Designing a minibinder against ribosomal protein uL23

A phenylalanine near the end of the target chain is the most distinctive residue of this site, offering a binder both an aromatic ring to lean on and a backbone to hydrogen-bond with. The target is uL23, a protein of the bacterial large ribosomal subunit. All structures and binding effects described here are computed, not measured.

Target sequence: MRDPHDIIIRPLLTEKTYGMMQDKRYTFKVAVDANKYQIKDAVEKIFDVKVKQVNTMNMRGKVKRMGANVGRRPNWKKAIVTLTSDSKAIQFFEGM

Starting binder, 82 residues: PPLSERDRRLIEVIMDVAMAYIQYALRRGNKRRARRLFRLLIKAYRLYKGEPGEDVEDLLEELEEIDEDEDDEEAEAKKKNQ

This is the structural model for those sequences.
Amino acid sequence: MRDPHDIIIRPLLTEKTYGMMQDKRYTFKVAVDANKYQIKDAVEKIFDVKVKQVNTMNMRGKVKRMGANVGRRPNWKKAIVTLTSDSKAIQFFEGM
Amino acid sequence: PPLSERDRRLIEVIMDVAMAYIQYALRRGNKRRARRLFRLLIKAYRLYKGEPGEDVEDLLEELEEIDEDEDDEEAEAKKKNQ
């Protein structure tokens, strides 16, 4: 099993994802090759929480200028992790 | 105007996330990322204390940019070192 910190890269924090946190839904950037079960296991280990569900989305990297050429940032994977109703909230600093 | 309760809580989460990623960056020896994140943490703390400057939305945008830029830099560094 890979190090959970290599699976869960960072929380994604926007006004939208912040609003979802009150519904115990947390959004993360995760390893592109991670599946839902690896993500669930990693989140539970890192944050000591109970995960109900994981939804993943493959995200296309943004186009950017790279010197004389136009390039695109790497594709990445987004995961929305829903906790069980009896789980504690995620504390990002203490977990990571 | 004073910070709303929502903005105060959001700034607290921003600081929580920034501190977590400073530790992570330092463990991987990425001093540049840690320095950028530390600067963001200071900005967030100053806003939390009511000092004038950037707003919460600016802090969120900067956090996203740090993440995207440093992923690109890590990829370029690996190519350069090969």

The binder's first helix lies along a largely hydrophobic target surface that includes this phenylalanine, Phe92, along with Phe93, Pro11, Leu13 and Tyr18. Its third helix presents acidic side chains to target Arg10, Lys29, Lys62, Lys64 and Arg73. Each trial modifies the current lead, the best design so far.

Trial 1 is R28A, at a first-helix arginine with no lasting target contact. The replacement is predicted to be neutral and is not kept. Alanine makes no steady contact either, which suggests that the position contributes little here.

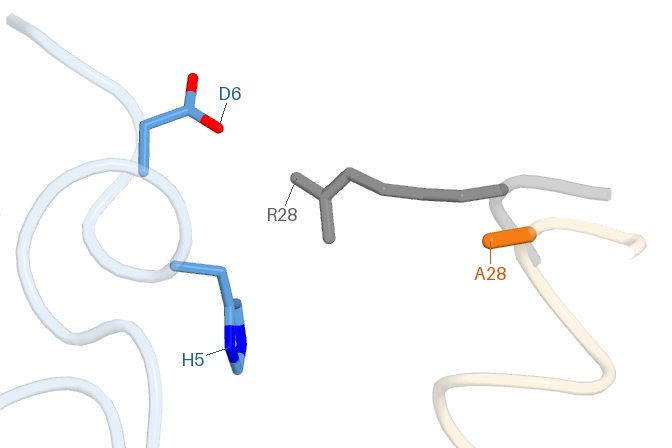
R28A near target His5 and Asp6, with the old side chain gray, the new one orange and target residues blue. Throughout, dashed lines are the polar contacts of just the one model drawn; only those that persist from model to model count as bonds in the text.

Trial 2, Y24F, removes the hydroxyl from a first-helix tyrosine that also lacks a steady partner. In silico it ties with the current lead, which stays. The phenylalanine rests against target Met96, but this contact brings no evident gain.

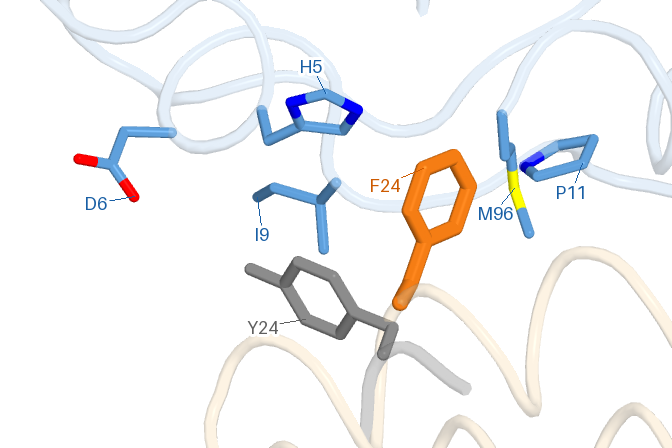
Y24F with target His5, Asp6, Ile9, Pro11 and Met96.

Trial 3 is V17Y, in the middle of the first helix, where valine sits against target Pro11 and Phe92. The variant underperforms in silico and is dropped. No reliable bound arrangement emerges; plausibly, the aromatic ring is too large for the space that valine fills.

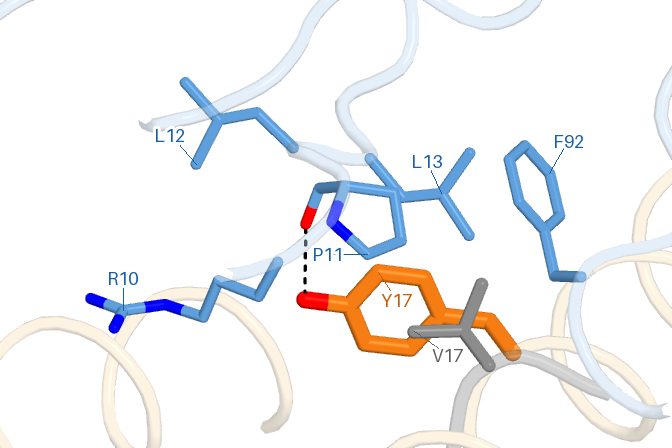
V17Y with target Arg10, Pro11, Leu12, Leu13 and Phe92.

Trial 4, Q23W, replaces a first-helix glutamine that touches target Phe93. The predicted effect is neutral, so glutamine stays. Tryptophan touches the same ring, while binder Glu64 loses its salt bridge to target Lys62. A larger aromatic surface apparently offers no net advantage.

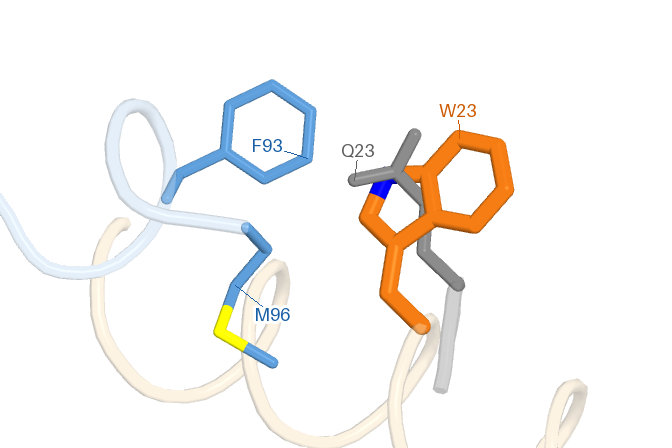
Q23W beside target Phe93 and Met96.

Trial 5 makes E76S in the third helix, at a glutamate with no persistent target contact. It performs like the current lead in silico and is set aside. Serine finds no partner, and the loss of packing between binder Asp72 and target Lys64 seems to cost little.

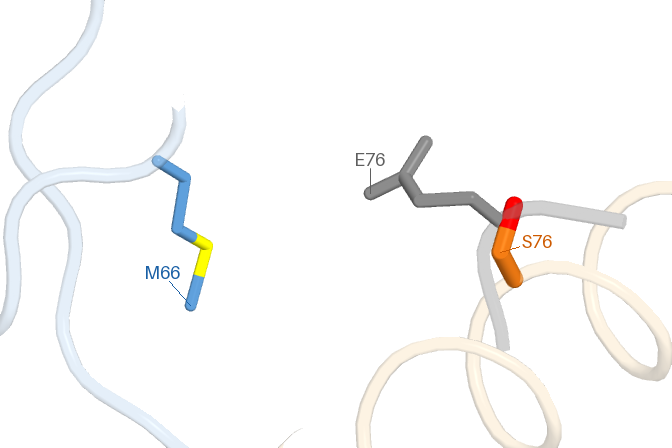
E76S near target Met66.

Trial 6, Q23H, returns to the glutamine against target Phe93. This replacement is predicted to be neutral and is not adopted. Histidine lies against target Met96 instead, and binder Tyr24 meets target His5, perhaps an exchange of contacts of similar value.

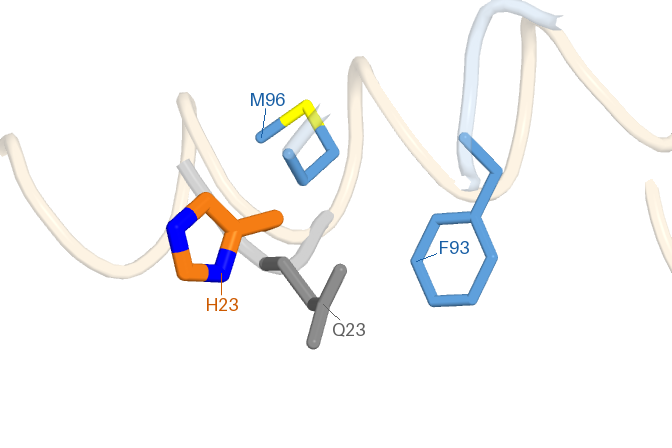
Q23H beside target Phe93 and Met96.

Trial 7 is L10V, early in the first helix, where leucine leans on target Tyr18. It is predicted to be deleterious, and leucine is retained. The modelled complex is too uncertain to read contacts from. Valine is shorter and less favorable in helices, and either property could be responsible.

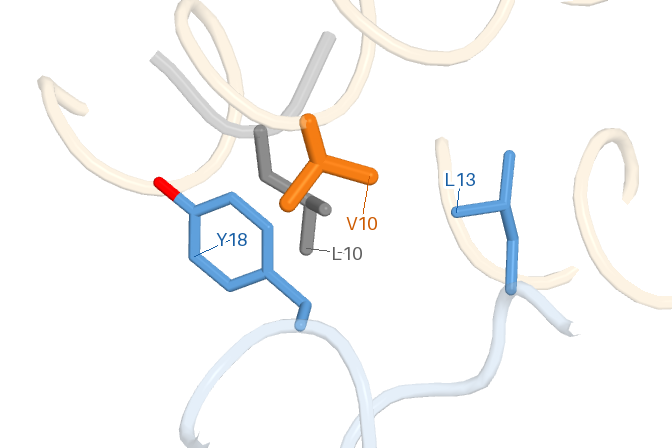
L10V with target Leu13 and Tyr18.

Trial 8, V13A, trims a first-helix valine that contacts target Leu13, Tyr18 and Met21. The variant outperforms the starting design in silico and becomes the current lead. Alanine keeps Leu13 and Tyr18 but gives up Met21, and binder Glu64 loses its bridge to target Lys62. Lost contacts do not explain a gain; alanine may let the helix seat more comfortably, or help through its strong helical preference.

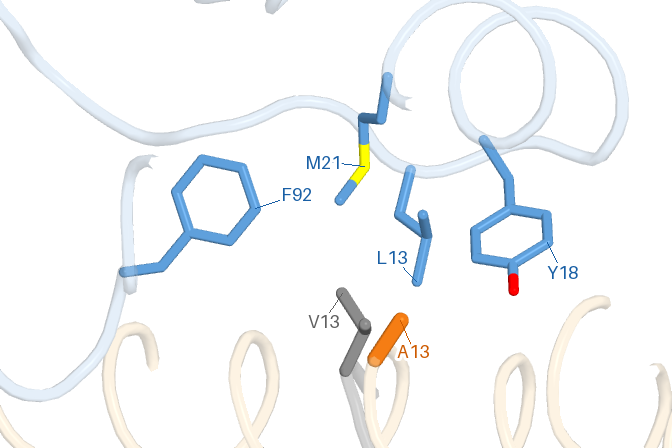
V13A with target Leu13, Tyr18, Met21 and Phe92.

Trial 9 is Q23R, at a glutamine that now touches both target Phe93 and Met96. The replacement is predicted to be beneficial and joins V13A in the current lead. Arginine preserves both contacts and hydrogen-bonds to the backbone of each residue. Its long stem and hydrogen-donating tip probably suit this end of the target, where neither tryptophan nor histidine forms such bonds.

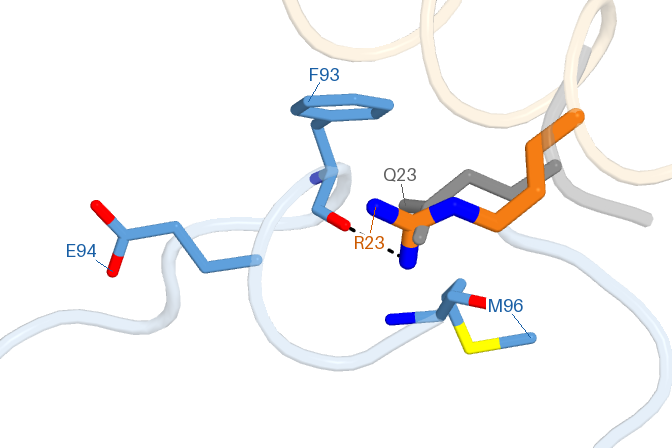
Q23R with target Phe93, Glu94 and Met96.

Trial 10, Y21Q, changes a first-helix tyrosine that lies against target Arg10 and Pro11 and hydrogen-bonds to the Pro11 backbone. The result in silico is a tie, leaving the current lead unchanged. Glutamine keeps the Arg10 contact and the hydrogen bond, suggesting that the ring is dispensable. Around target Arg10, binder Glu70 takes over a salt bridge from Glu74, and binder Arg33 draws close.

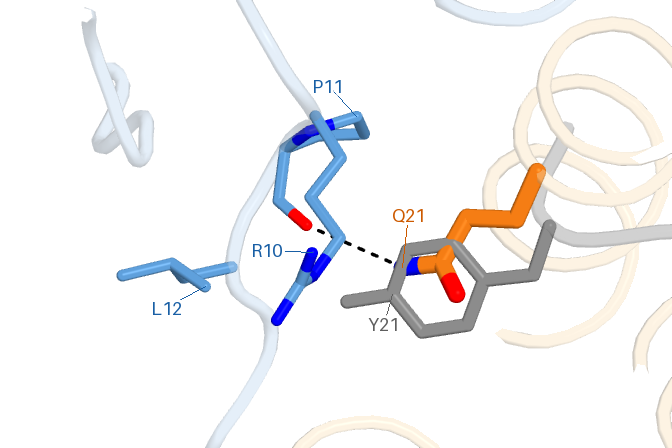
Y21Q with target Arg10, Pro11 and Leu12.

Trial 11 is D16E. This first-helix aspartate touches target Phe92 and hydrogen-bonds to the backbone of Phe92 and Phe93. The replacement is predicted to be strongly deleterious and is rejected. Glutamate only grazes target Gln91, Phe92 and Phe93, and other losses include the bond from binder Arg27 to the target Met96 backbone. With charge unchanged, the likely cause is geometry: one extra methylene displaces the carboxylate from its backbone partners.

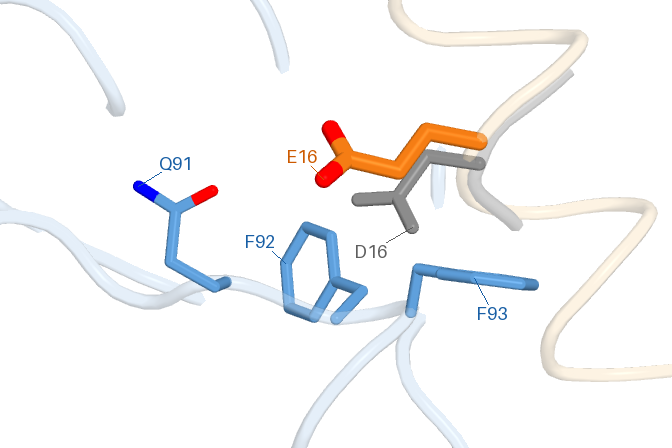
D16E with target Gln91, Phe92 and Phe93.

Trial 12, D71L, replaces a third-helix aspartate that forms salt bridges with target Arg10 and Lys29. It underperforms in silico, so aspartate remains. Leucine hardly reaches either residue, and binder Leu60 and Ala75 lose contact with target Glu15 and Pro74, respectively. Although binder Glu64 regains target Lys62, this basic patch appears to need its acidic partner.

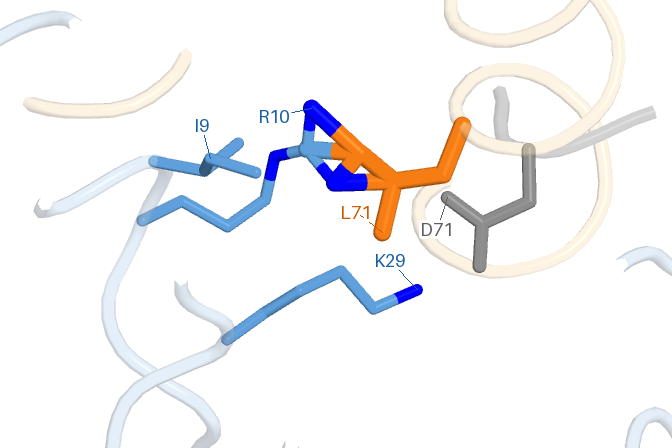
D71L with target Ile9, Arg10 and Lys29.

Trial 13 makes A20I, where a first-helix alanine sits against target Phe92. The variant underperforms by a wide margin in silico and is discarded. It cannot be placed on the target with confidence. A reasonable inference is that the helix approaches Phe92 too closely to admit a bulky, branched side chain.

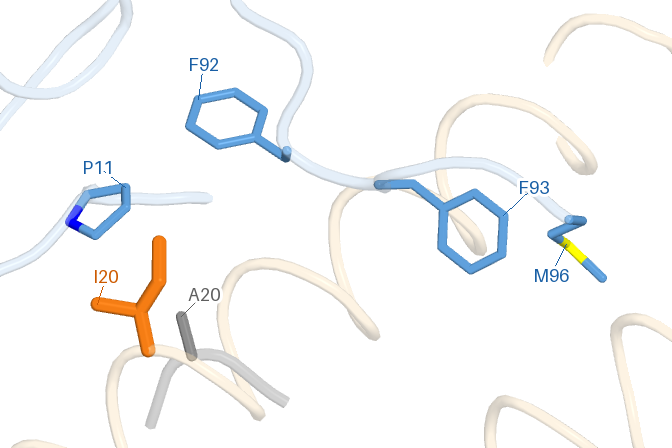
A20I with target Pro11, Phe92, Phe93 and Met96.

Trial 14 is Y24R, at a tyrosine that only brushes target Arg10 in the current lead. It is predicted to be strongly beneficial and is carried forward. The new arginine lies near Arg10, a pairing expected to repel, while binder Glu70 replaces Glu74 in a salt bridge to that residue. These contacts do not explain the gain, especially as the same exchange accompanies the neutral Y21Q.

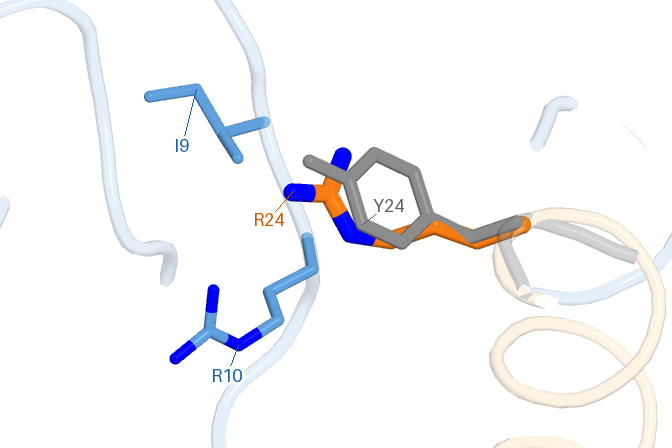
Y24R beside target Ile9 and Arg10.

Trial 15, M19G, removes a first-helix side chain that rests on target Phe93. The prediction is neutral, and the replacement is not kept. Glycine scarcely touches the ring, but binder Arg23 gains a hydrogen bond to the target Glu94 backbone, which may offset the lost packing.

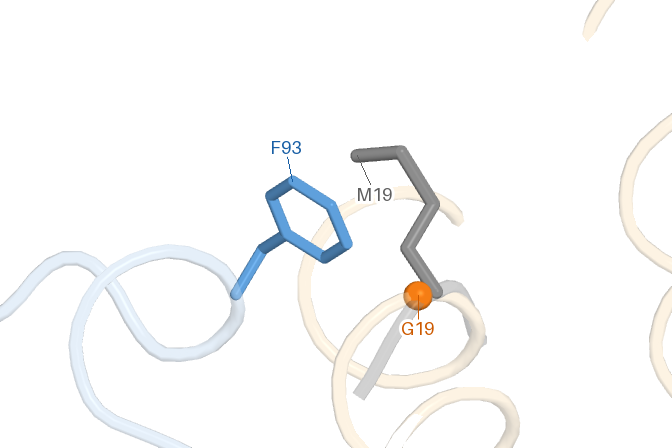
M19G beside target Phe93.

Trial 16 combines M19L+Y21Q. The methionine contacts target Phe93, while the tyrosine contacts target Arg10 and Pro11 and bonds to the Pro11 backbone. Together the replacements outperform the current lead in silico, and both are adopted. Leucine keeps Phe93, and glutamine keeps only Arg10. Among other shifts, binder Arg24 leaves target Arg10 and settles against target Ile9, binder Arg33 approaches Arg10, and binder Glu64 recovers its bridge to target Lys62. The overall fit may be better, but neither replacement can take the credit: M19L is untested alone, and Y21Q alone is neutral in an earlier background.

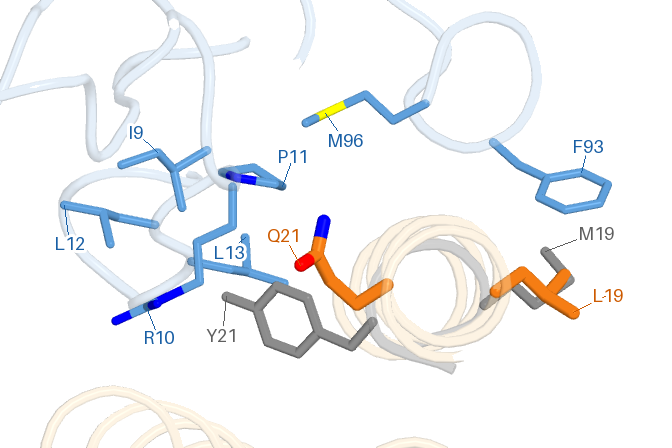
M19L+Y21Q with target residues including Ile9, Arg10, Pro11, Phe93 and Met96.

Trial 17 is D67T, at a third-helix aspartate that lies against target Arg10 and forms a salt bridge with it. The change is predicted to be strongly deleterious and is not retained. Threonine still touches Arg10 and hydrogen-bonds to it, but binder Glu70 loses its own bridge there, and binder Ala75 leaves target Pro74. A new bridge from binder Arg28 to target Asp6 does not make up the difference. The negative charge at binder position 67 probably matters more than contact alone.

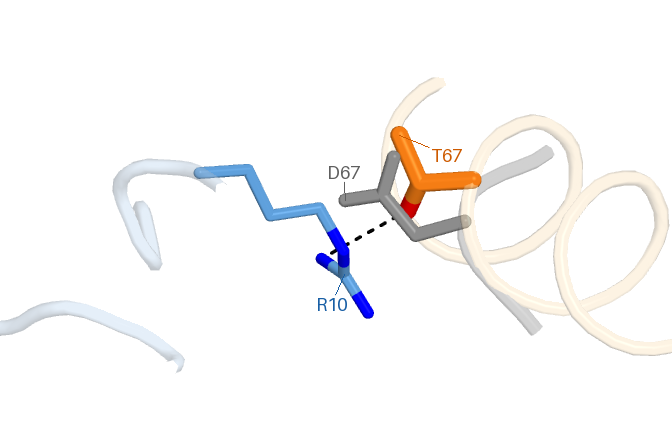
D67T beside target Arg10.

The best design overall comes from trial 16 and carries V13A+M19L+Y21Q+Q23R+Y24R. It far outperforms the starting binder in silico, and its interface is predicted with confidence.

Final sequence: PPLSERDRRLIEAIMDVALAQIRRALRRGNKRRARRLFRLLIKAYRLYKGEPGEDVEDLLEELEEIDEDEDDEEAEAKKKNQ

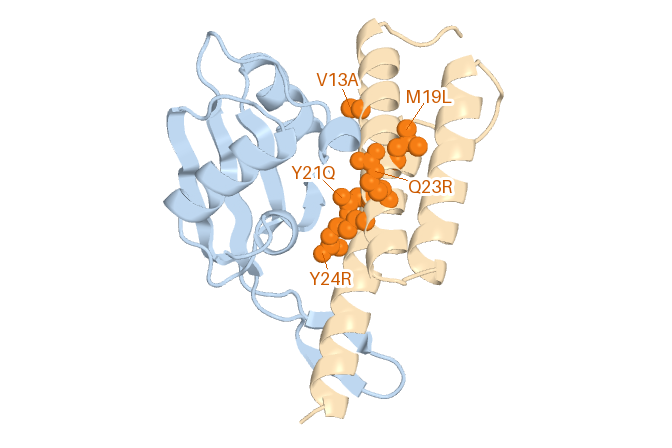
The final complex, with the target pale blue, the binder pale orange and side chains that differ from the start as orange spheres.

The predictions favor a first helix whose side chains are closely sized to the target's hydrophobic surface: binder Leu10 against target Tyr18, a small Ala13 against target Leu13 and Tyr18, and compact Val17 and Ala20 against target Phe92. They also favor hydrogen bonds to the target backbone, from a short Asp16 to Phe92 and Phe93 and from a long Arg23 to Phe93. Arginine is strongly preferred at binder position 24, where it ends up bonding to the target Ile9 backbone, though the source of its initial gain is unclear. Binder positions 19 and 21 are more tolerant, with leucine and glutamine favored as a pair.

On the third helix, the predictions favor acidic side chains at positions 67 and 71, facing the patch formed by target Arg10 and Lys29. They argue against removing either charge, shortening binder Leu10, lengthening binder Asp16, or adding bulk at binder positions 17 and 20.